# Engineering a nanobody against a regulator of ribonuclease activity homolog

The starting design was a 120-residue nanobody set against a regulator of ribonuclease activity homolog from Cloacibacillus evryensis. Every structure here, and every gain or loss in performance, was estimated by computation rather than measured.

Target sequence: MTHPKISPELIARAAALSTPELCDGMEPFRAMHYEIKPLVGDRVVGQAFTADLPMGSSKLAARMIDEAGAGDILVLAGRGDCRGSLWGDYKSLCASLKKIGGVVIDGALRDIAGCREIGLPVFARAVVCGAVKKSDYGALGVTVSCGGVSVRPGDLIAGDANGVVVLPYEEEELAKILDRAEKKKAAQEEKERKLLSAEI

Starting design: QVQLQESGGGSVQAGGSLRLSCVASGSTLSKYDVDWYRQAPGKQRELVAGILRSGITHYGDFVKGRFTISRDNAKNTVYLQMDSLKPEDTAVYYCAATKPPRIPGELYYWGHGTQVTVSS

Predicted complex (target, then binder):
Amino acid sequence: MTHPKISPELIARAAALSTPELCDGMEPFRAMHYEIKPLVGDRVVGQAFTADLPMGSSKLAARMIDEAGAGDILVLAGRGDCRGSLWGDYKSLCASLKKIGGVVIDGALRDIAGCREIGLPVFARAVVCGAVKKSDYGALGVTVSCGGVSVRPGDLIAGDANGVVVLPYEEEELAKILDRAEKKKAAQEEKERKLLSAEI
Amino acid sequence: QVQLQESGGGSVQAGGSLRLSCVASGSTLSKYDVDWYRQAPGKQRELVAGILRSGITHYGDFVKGRFTISRDNAKNTVYLQMDSLKPEDTAVYYCAATKPPRIPGELYYWGHGTQVTVSS
Repeated sequence: MTHPKISPELIARAAALSTPELCDGMEPFRAMHYEIKPLVGDRVVGQAFTADLPMGSSKLAARMIDEAGAGDILVLAGRGDCRGSLWGDYKSLCASLKKIGGVVIDGALRDIAGCREIGLPVFARAVVCGAVKKSDYGALGVTVSCGGVSVRPGDLIAGDANGVVVLPYEEEELAKILDRAEKKKAAQEEKERKLLSAEI
Repeated sequence: QVQLQESGGGSVQAGGSLRLSCVASGSTLSKYDVDWYRQAPGKQRELVAGILRSGITHYGDFVKGRFTISRDNAKNTVYLQMDSLKPEDTAVYYCAATKPPRIPGELYYWGHGTQVTVSS
């Protein structure tokens, strides 16, 4: 609740574009590390609720789920540590009941079968067997580094099979990115149409 | 896009029972989490019950065991069995469906609602 809300119109425009198309509208593009991929589901679009969790935390993860809004994307900055998981099927269930839009983890997931049954989208670096030790260490609602990209609370998160892109919450800059991406998409579609017509 | 239609509402005396139905078309409801909400005049809409794709159910605190949500995927339908009805249960009841990806601005597909009136 401590960040500006992006209009549904702008979010819908972003949702209609793939992550490569979004990157084409950015200079420079802000894409997370290539290991962060959809392990459950295949799509997220929503504003970030961020957590810095270098040691993991059951208490902070529970509070994060309680405080996030419907449609939000939880961004868990685990600093790439995949020795233990930051997320599992119980947390996926809790988040799904709150209608959270999905989860992006710079770290690892466990309980993959249960997570897939629940169906909440989860992007992460790896699937592992054990959880990190529980800790109170960390912070919610702060700017984090996730997959090597700075993520502010409220930044727009878009993810698909290619990975995760971070878009600014400032609507003027977001609109410029979307304008450029849409123009490049339209130009590419025209080139494809001409190619297919020449082949007939 | 799923379309939802509620039915089974009506008038009943306090202590009575009603069974609401939410029938889906345009898509299979088994792909969706389905919630029932209600809204009384002058009040905000509130969660009554929900059922996930997995079959896990949950209920609003005021239900206190009086209502049961269930799903019949073969009939593309979700039910709300409402027992021990009270006058304060009088409201329009809506079913709502959602599934990932949950995009802000289009989180739910809503039905049109069905009136439930409980007289003392």

Residues are numbered sequentially along each chain, without an antibody numbering scheme. The binder's CDR3 loop supplied most of the interface. Its P100, P101, I103 and L107 rested on target P121, R43, A15 and A70, respectively, and its P104 lay against target I11, G46 and G71. Binder T98, R102 and Y108 surrounded target K99, which formed a salt bridge with binder D35. In CDR2, S54 touched target E117 and H58 touched target L97.

Each mutant was made from, and compared with, the best design up to that point, called the parent sequence.

## 1. R53W, P104Q and G105L

The mutant carrying R53W, P104Q and G105L ranked far lower than the starting design, which remained the parent sequence. Binder P104 had nestled against target I11, G46 and G71, while R53 and G105 had only grazed the target. No reliable pose emerged for the mutant. Replacing adjacent proline and glycine residues may have distorted CDR3, but the three changes could not be judged separately.

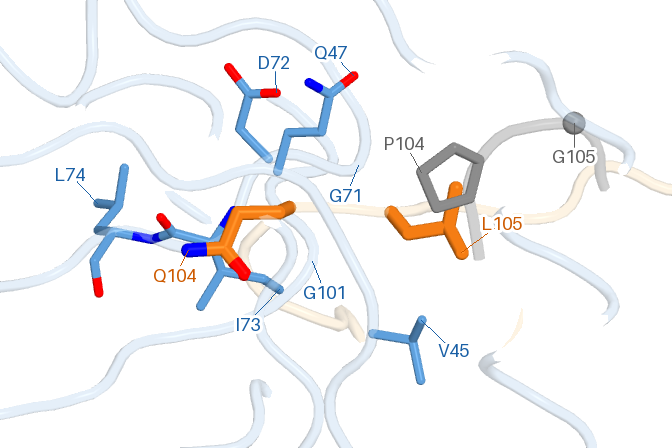
P104Q and G105L laid onto the earlier pose near target V45, G71 and D72, with old side chains gray, new ones orange and target residues blue. Throughout, dashed lines are the polar contacts of just the one model drawn; only those that persist from model to model count as bonds in the text.

## 2. S54G

The S54G mutant outperformed the parent sequence in silico and replaced it. The serine in CDR2 had simply leaned on target E117, whereas the glycine made a backbone-to-backbone hydrogen bond with it. Removing the side chain probably let the two main chains approach. Binder R53 also settled onto target G119, and binder P101 moved from target R43 to V45.

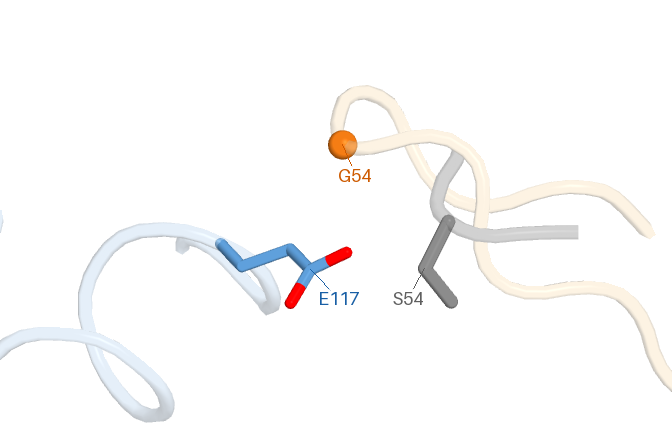
S54G beside target E117.

## 3. T98D

With T98D, the design scored far above the parent sequence, and the change was kept. The threonine had touched target K99, yet the aspartate held no steady contact, so direct contacts did not explain the gain. A negative charge may have eased the proximity of target K99 to the similarly positive binder R102, which now hydrogen-bonded to target S96 and reached target G101.

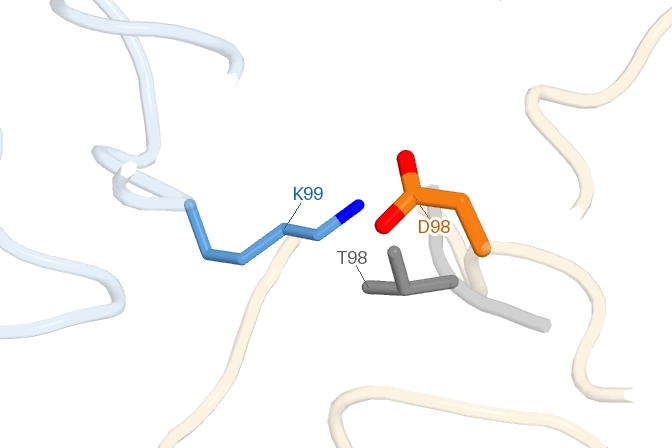
T98D shown with target K99.

## 4. R102Y

R102Y was inferior to the parent sequence by the score and was set aside. The arginine had hydrogen-bonded to target S96 and the backbone of target I100. Tyrosine lay across target G71, K99, I100 and G101, removing the like-charge pairing but making neither bond. In this background, the packing apparently did not repay the loss.

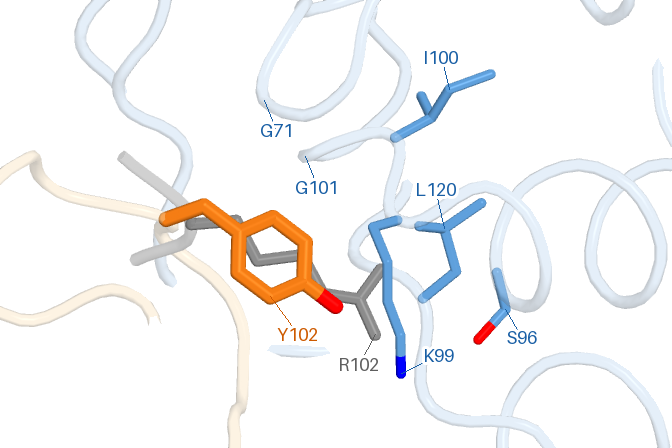
R102Y among target G71, S96, K99, I100 and G101.

## 5. L107F

The L107F mutant was expected to be a weaker binder than the parent sequence and was not adopted. Leucine had only brushed target A70, while phenylalanine covered target A70, G71 and K99. However, neighboring binder Y108 lost its packing against that lysine, suggesting that the two rings competed for room here.

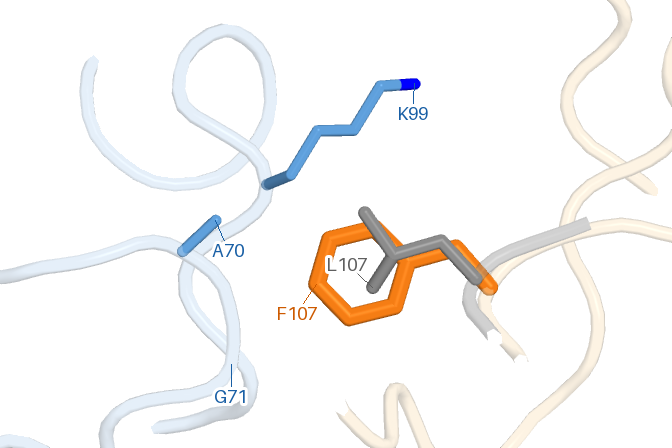
L107F near target A70, G71 and K99.

## 6. G54M, P104E and Y108L

Together, G54M, P104E and Y108L scored far below the parent sequence and were discarded. The pose shifted. Binder M54 touched target E117 and I118 but lacked the glycine's backbone hydrogen bond. Binder E104 gained a salt bridge to target K5 while approaching the negative target D72, and binder L108 lost the tyrosine's hydrogen bond and packing with target K99. Any of these could have contributed.

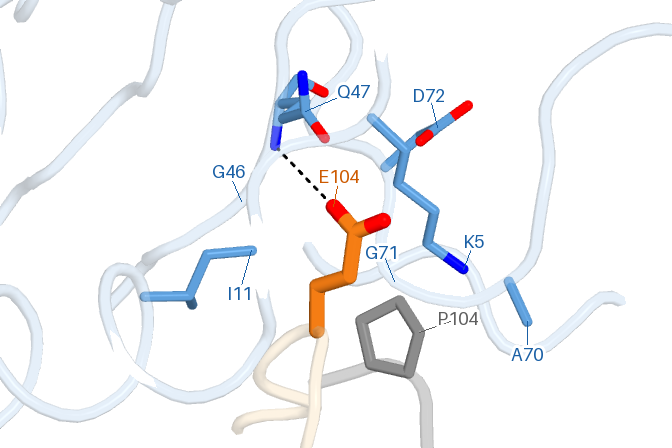
P104E with target K5, I11 and D72.

## 7. I103L

The I103L mutant underperformed the parent sequence in silico by a wide margin, so isoleucine stayed. It had fitted against P8, I11 and A12 on a target helix, whereas leucine met target A15 and V45. Binder R102 also lost its bond to target S96. Because leucine and isoleucine differ only in branching, this site appeared to select for shape as well as hydrophobicity.

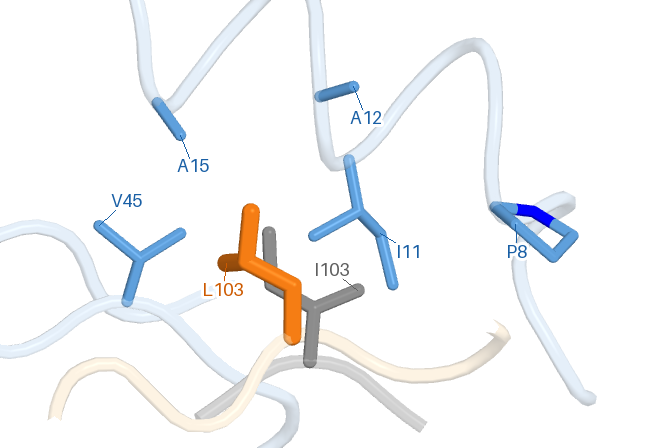
I103L beside target P8, I11, A12, A15 and V45.

## 8. D98E

D98E ranked lower than the parent sequence and was dropped. The longer glutamate made a salt bridge to target K99 that aspartate had not held, but binder Y108 stopped packing against the lysine. An exposed ion pair must compete with water, and this one may have been worth less than the aromatic contact.

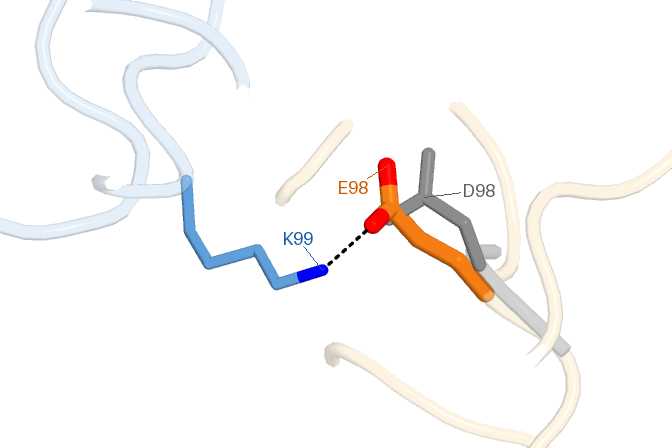
D98E shown with target K99.

## 9. L52I and L107F

The mutant combining L52I and L107F scored below the parent sequence, which was retained. Isoleucine touched target I118 just as leucine had, and phenylalanine reached target A70 and K99. Meanwhile, binder I103 slipped off target P8 and A12, a possible cost. Since L107F had also ranked lower alone, the effect of L52I remained uncertain.

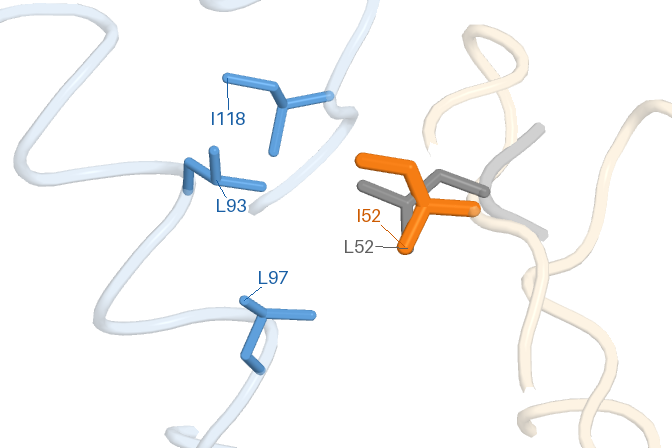
L52I near target L93, L97 and I118.

## 10. L107W and Y108V

Pairing L107W with Y108V gave a mutant expected to be a weaker binder than the parent sequence, and neither change was kept. Tryptophan leaned on target K99, but valine supplied neither the tyrosine's packing nor its hydrogen bond to that residue. Binder R102 also let go of target S96 and G101. A ring at position 107 seemed an incomplete substitute for one at 108.

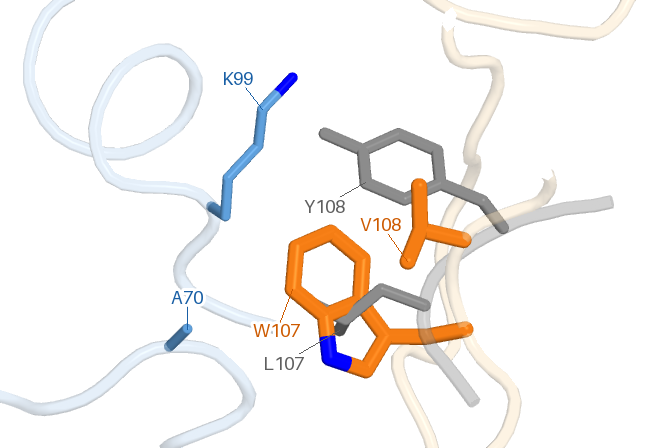
L107W and Y108V with target A70 and K99.

## 11. L52F, P100L and L107F

The combination of L52F, P100L and L107F was superior by the score and became the parent sequence. Where binder L52 had reached only target I118, phenylalanine spanned L93, S96, L97 and I118, a largely hydrophobic helical surface. Binder L100 picked up target P121, and binder F107 covered target A70, G71 and K99, this time without displacing binder Y108. Broader nonpolar packing plausibly explained the gain, although no single change could be credited.

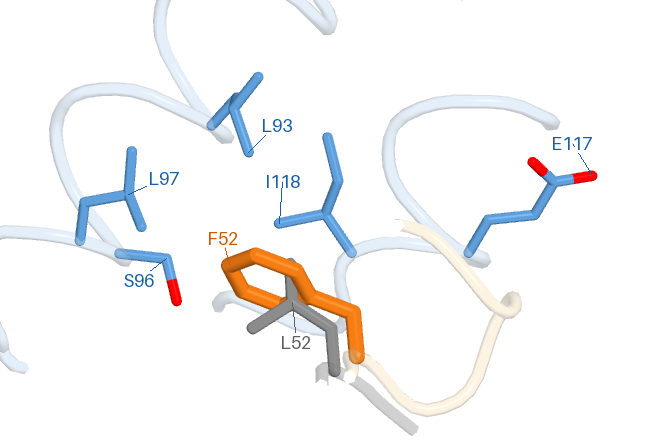
L52F beside target L93, S96, L97 and I118.

## 12. I56E, I103V and F107R

With I56E, I103V and F107R, the design ranked far lower than the parent sequence and was abandoned. It could not be placed on the target with confidence. Previously, binder I103 had rested on target I11 and A12, binder F107 had lain against target K99, and binder I56 had skimmed target I118. Shortening the first, or putting charge at either of the others, may have been responsible.

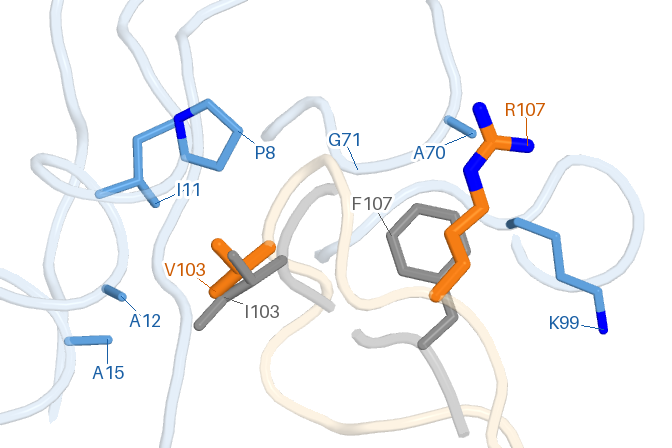
I103V and F107R with target I11, A12, A70, G71 and K99.

## 13. F52A

F52A scored far below the parent sequence and was not carried forward. Alanine kept none of the ring's contacts with target L93, S96, L97 and I118. Packing against target G119, P121 and V45 also disappeared, suggesting that binder F52 helped seat both CDR2 and CDR3.

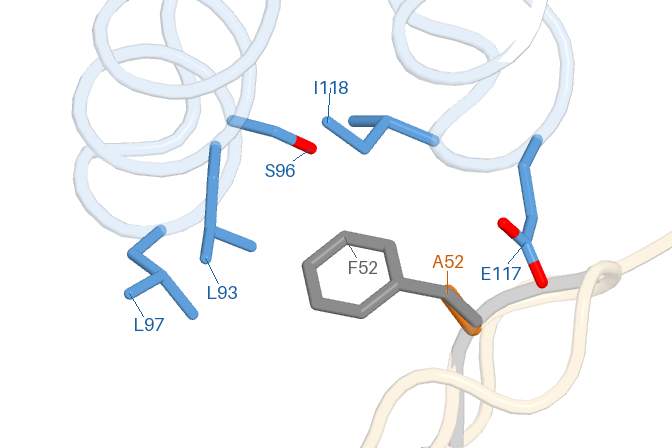
F52A shown with target L93, S96, L97 and I118.

## 14. F52R

The F52R mutant was expected to be a much weaker binder than the parent sequence, so phenylalanine remained. Of the ring's partners, arginine retained only target L97, and it brought a positive charge close to target K99. Size alone seemed insufficient on a patch better suited to a broad, nonpolar side chain.

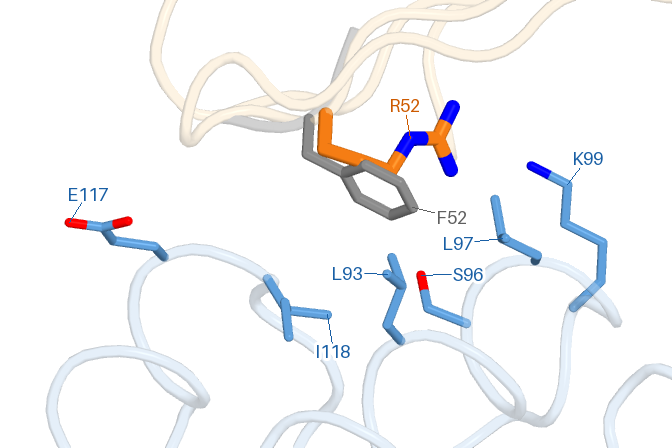
F52R near target L93, L97, K99 and I118.

## 15. F107V

F107V was far inferior to the parent sequence by the score and was rejected. The short valine lost hold of target A70, G71 and K99, and binder I103 left target A12. New CDR2 contacts with target E117 and I118 did not compensate. The ring thus appeared valuable relative to valine here, even though it had not improved on leucine in an earlier background.

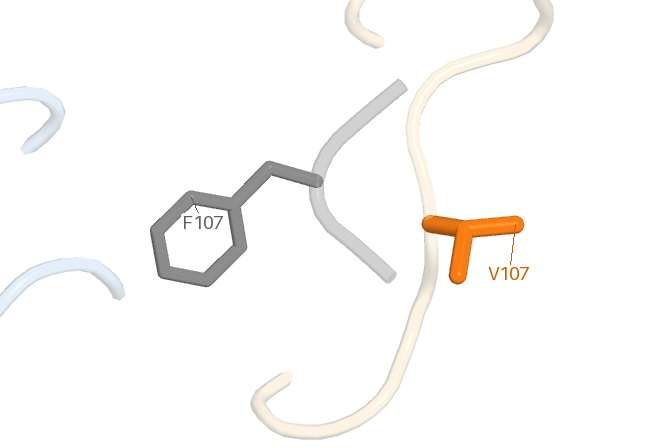
F107V with the old binder laid onto the new pose and no target residue near enough to be drawn.

## 16. D35I and F52P

The mutant bearing D35I and F52P greatly underperformed in silico, leaving the parent sequence unchanged. No dependable pose was found. The changes removed both the carboxylate paired with target K99 and the ring covering the helical patch, and proline may also have strained the CDR2 backbone. Their separate costs were unresolved.

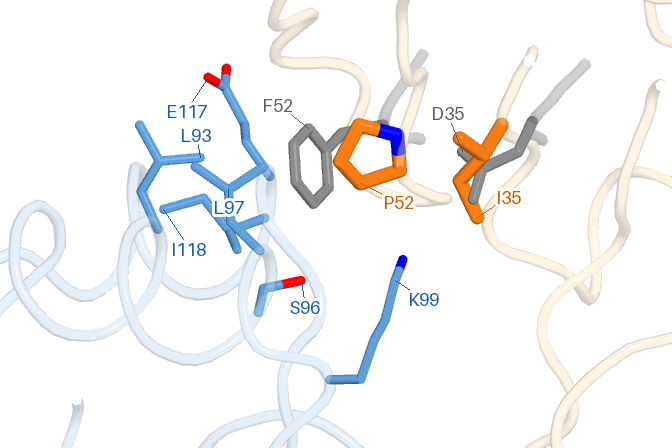
F52P and D35I with target L93, L97, K99 and I118.

## 17. R53L and R102Y

The mutant with R53L and R102Y ranked higher than the parent sequence, and both changes were kept. Binder L53 preserved the arginine's contact with target G119 and added a backbone-to-backbone hydrogen bond to target E117. Binder Y102 lay across target G71, K99, I100 and G101, giving up the arginine's hydrogen bonds along with its like-charge pairing. R102Y alone had made the same contacts and ranked lower, so the difference may have come from R53L or from the changes inherited from mutant 11.

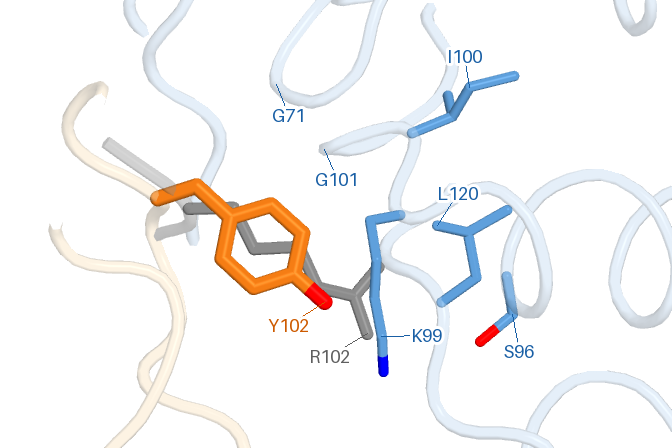
R102Y beside target G71, K99, I100 and G101.

## The final design and the target's preferences

Mutant 17 was the best design overall and ranked far higher than the start, with a confidently predicted interface. It carried L52F, R53L, S54G, T98D, P100L, R102Y and L107F.

Final design: QVQLQESGGGSVQAGGSLRLSCVASGSTLSKYDVDWYRQAPGKQRELVAGIFLGGITHYGDFVKGRFTISRDNAKNTVYLQMDSLKPEDTAVYYCAADKLPYIPGEFYYWGHGTQVTVSS

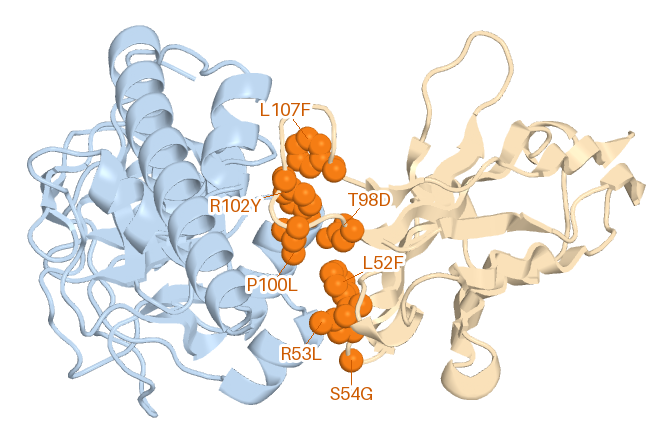
The whole final complex, with the target pale blue, the binder pale orange and side chains that differ from the start as orange spheres.

The predictions favored a binder that enclosed target K99 with acidic and aromatic side chains. In the final model, binder D35 and D98 both formed salt bridges to it, while binder Y102, F107 and Y108 packed around it, the last adding a hydrogen bond. Aspartate was preferred to threonine or glutamate at position 98. The rings at 102 and 107 were accepted only in combination with other changes.

In CDR2, the predictions favored phenylalanine at 52 to cover target L93, L97 and I118, and glycine at 54, whose backbone joined that of binder L53 in bonding to target E117. In CDR3, they favored isoleucine at 103 against target P8, I11 and A12, with binder L100, P101 and P104 providing further nonpolar contact.

They disfavored a small or positive residue at binder position 52, leucine at 103 and valine at 107. Mutants that replaced binder D35, P104 or Y108 also ranked lower, although those changes were never tested alone. An added salt bridge or a larger side chain did not guarantee a predicted gain, particularly when an existing contact nearby was lost.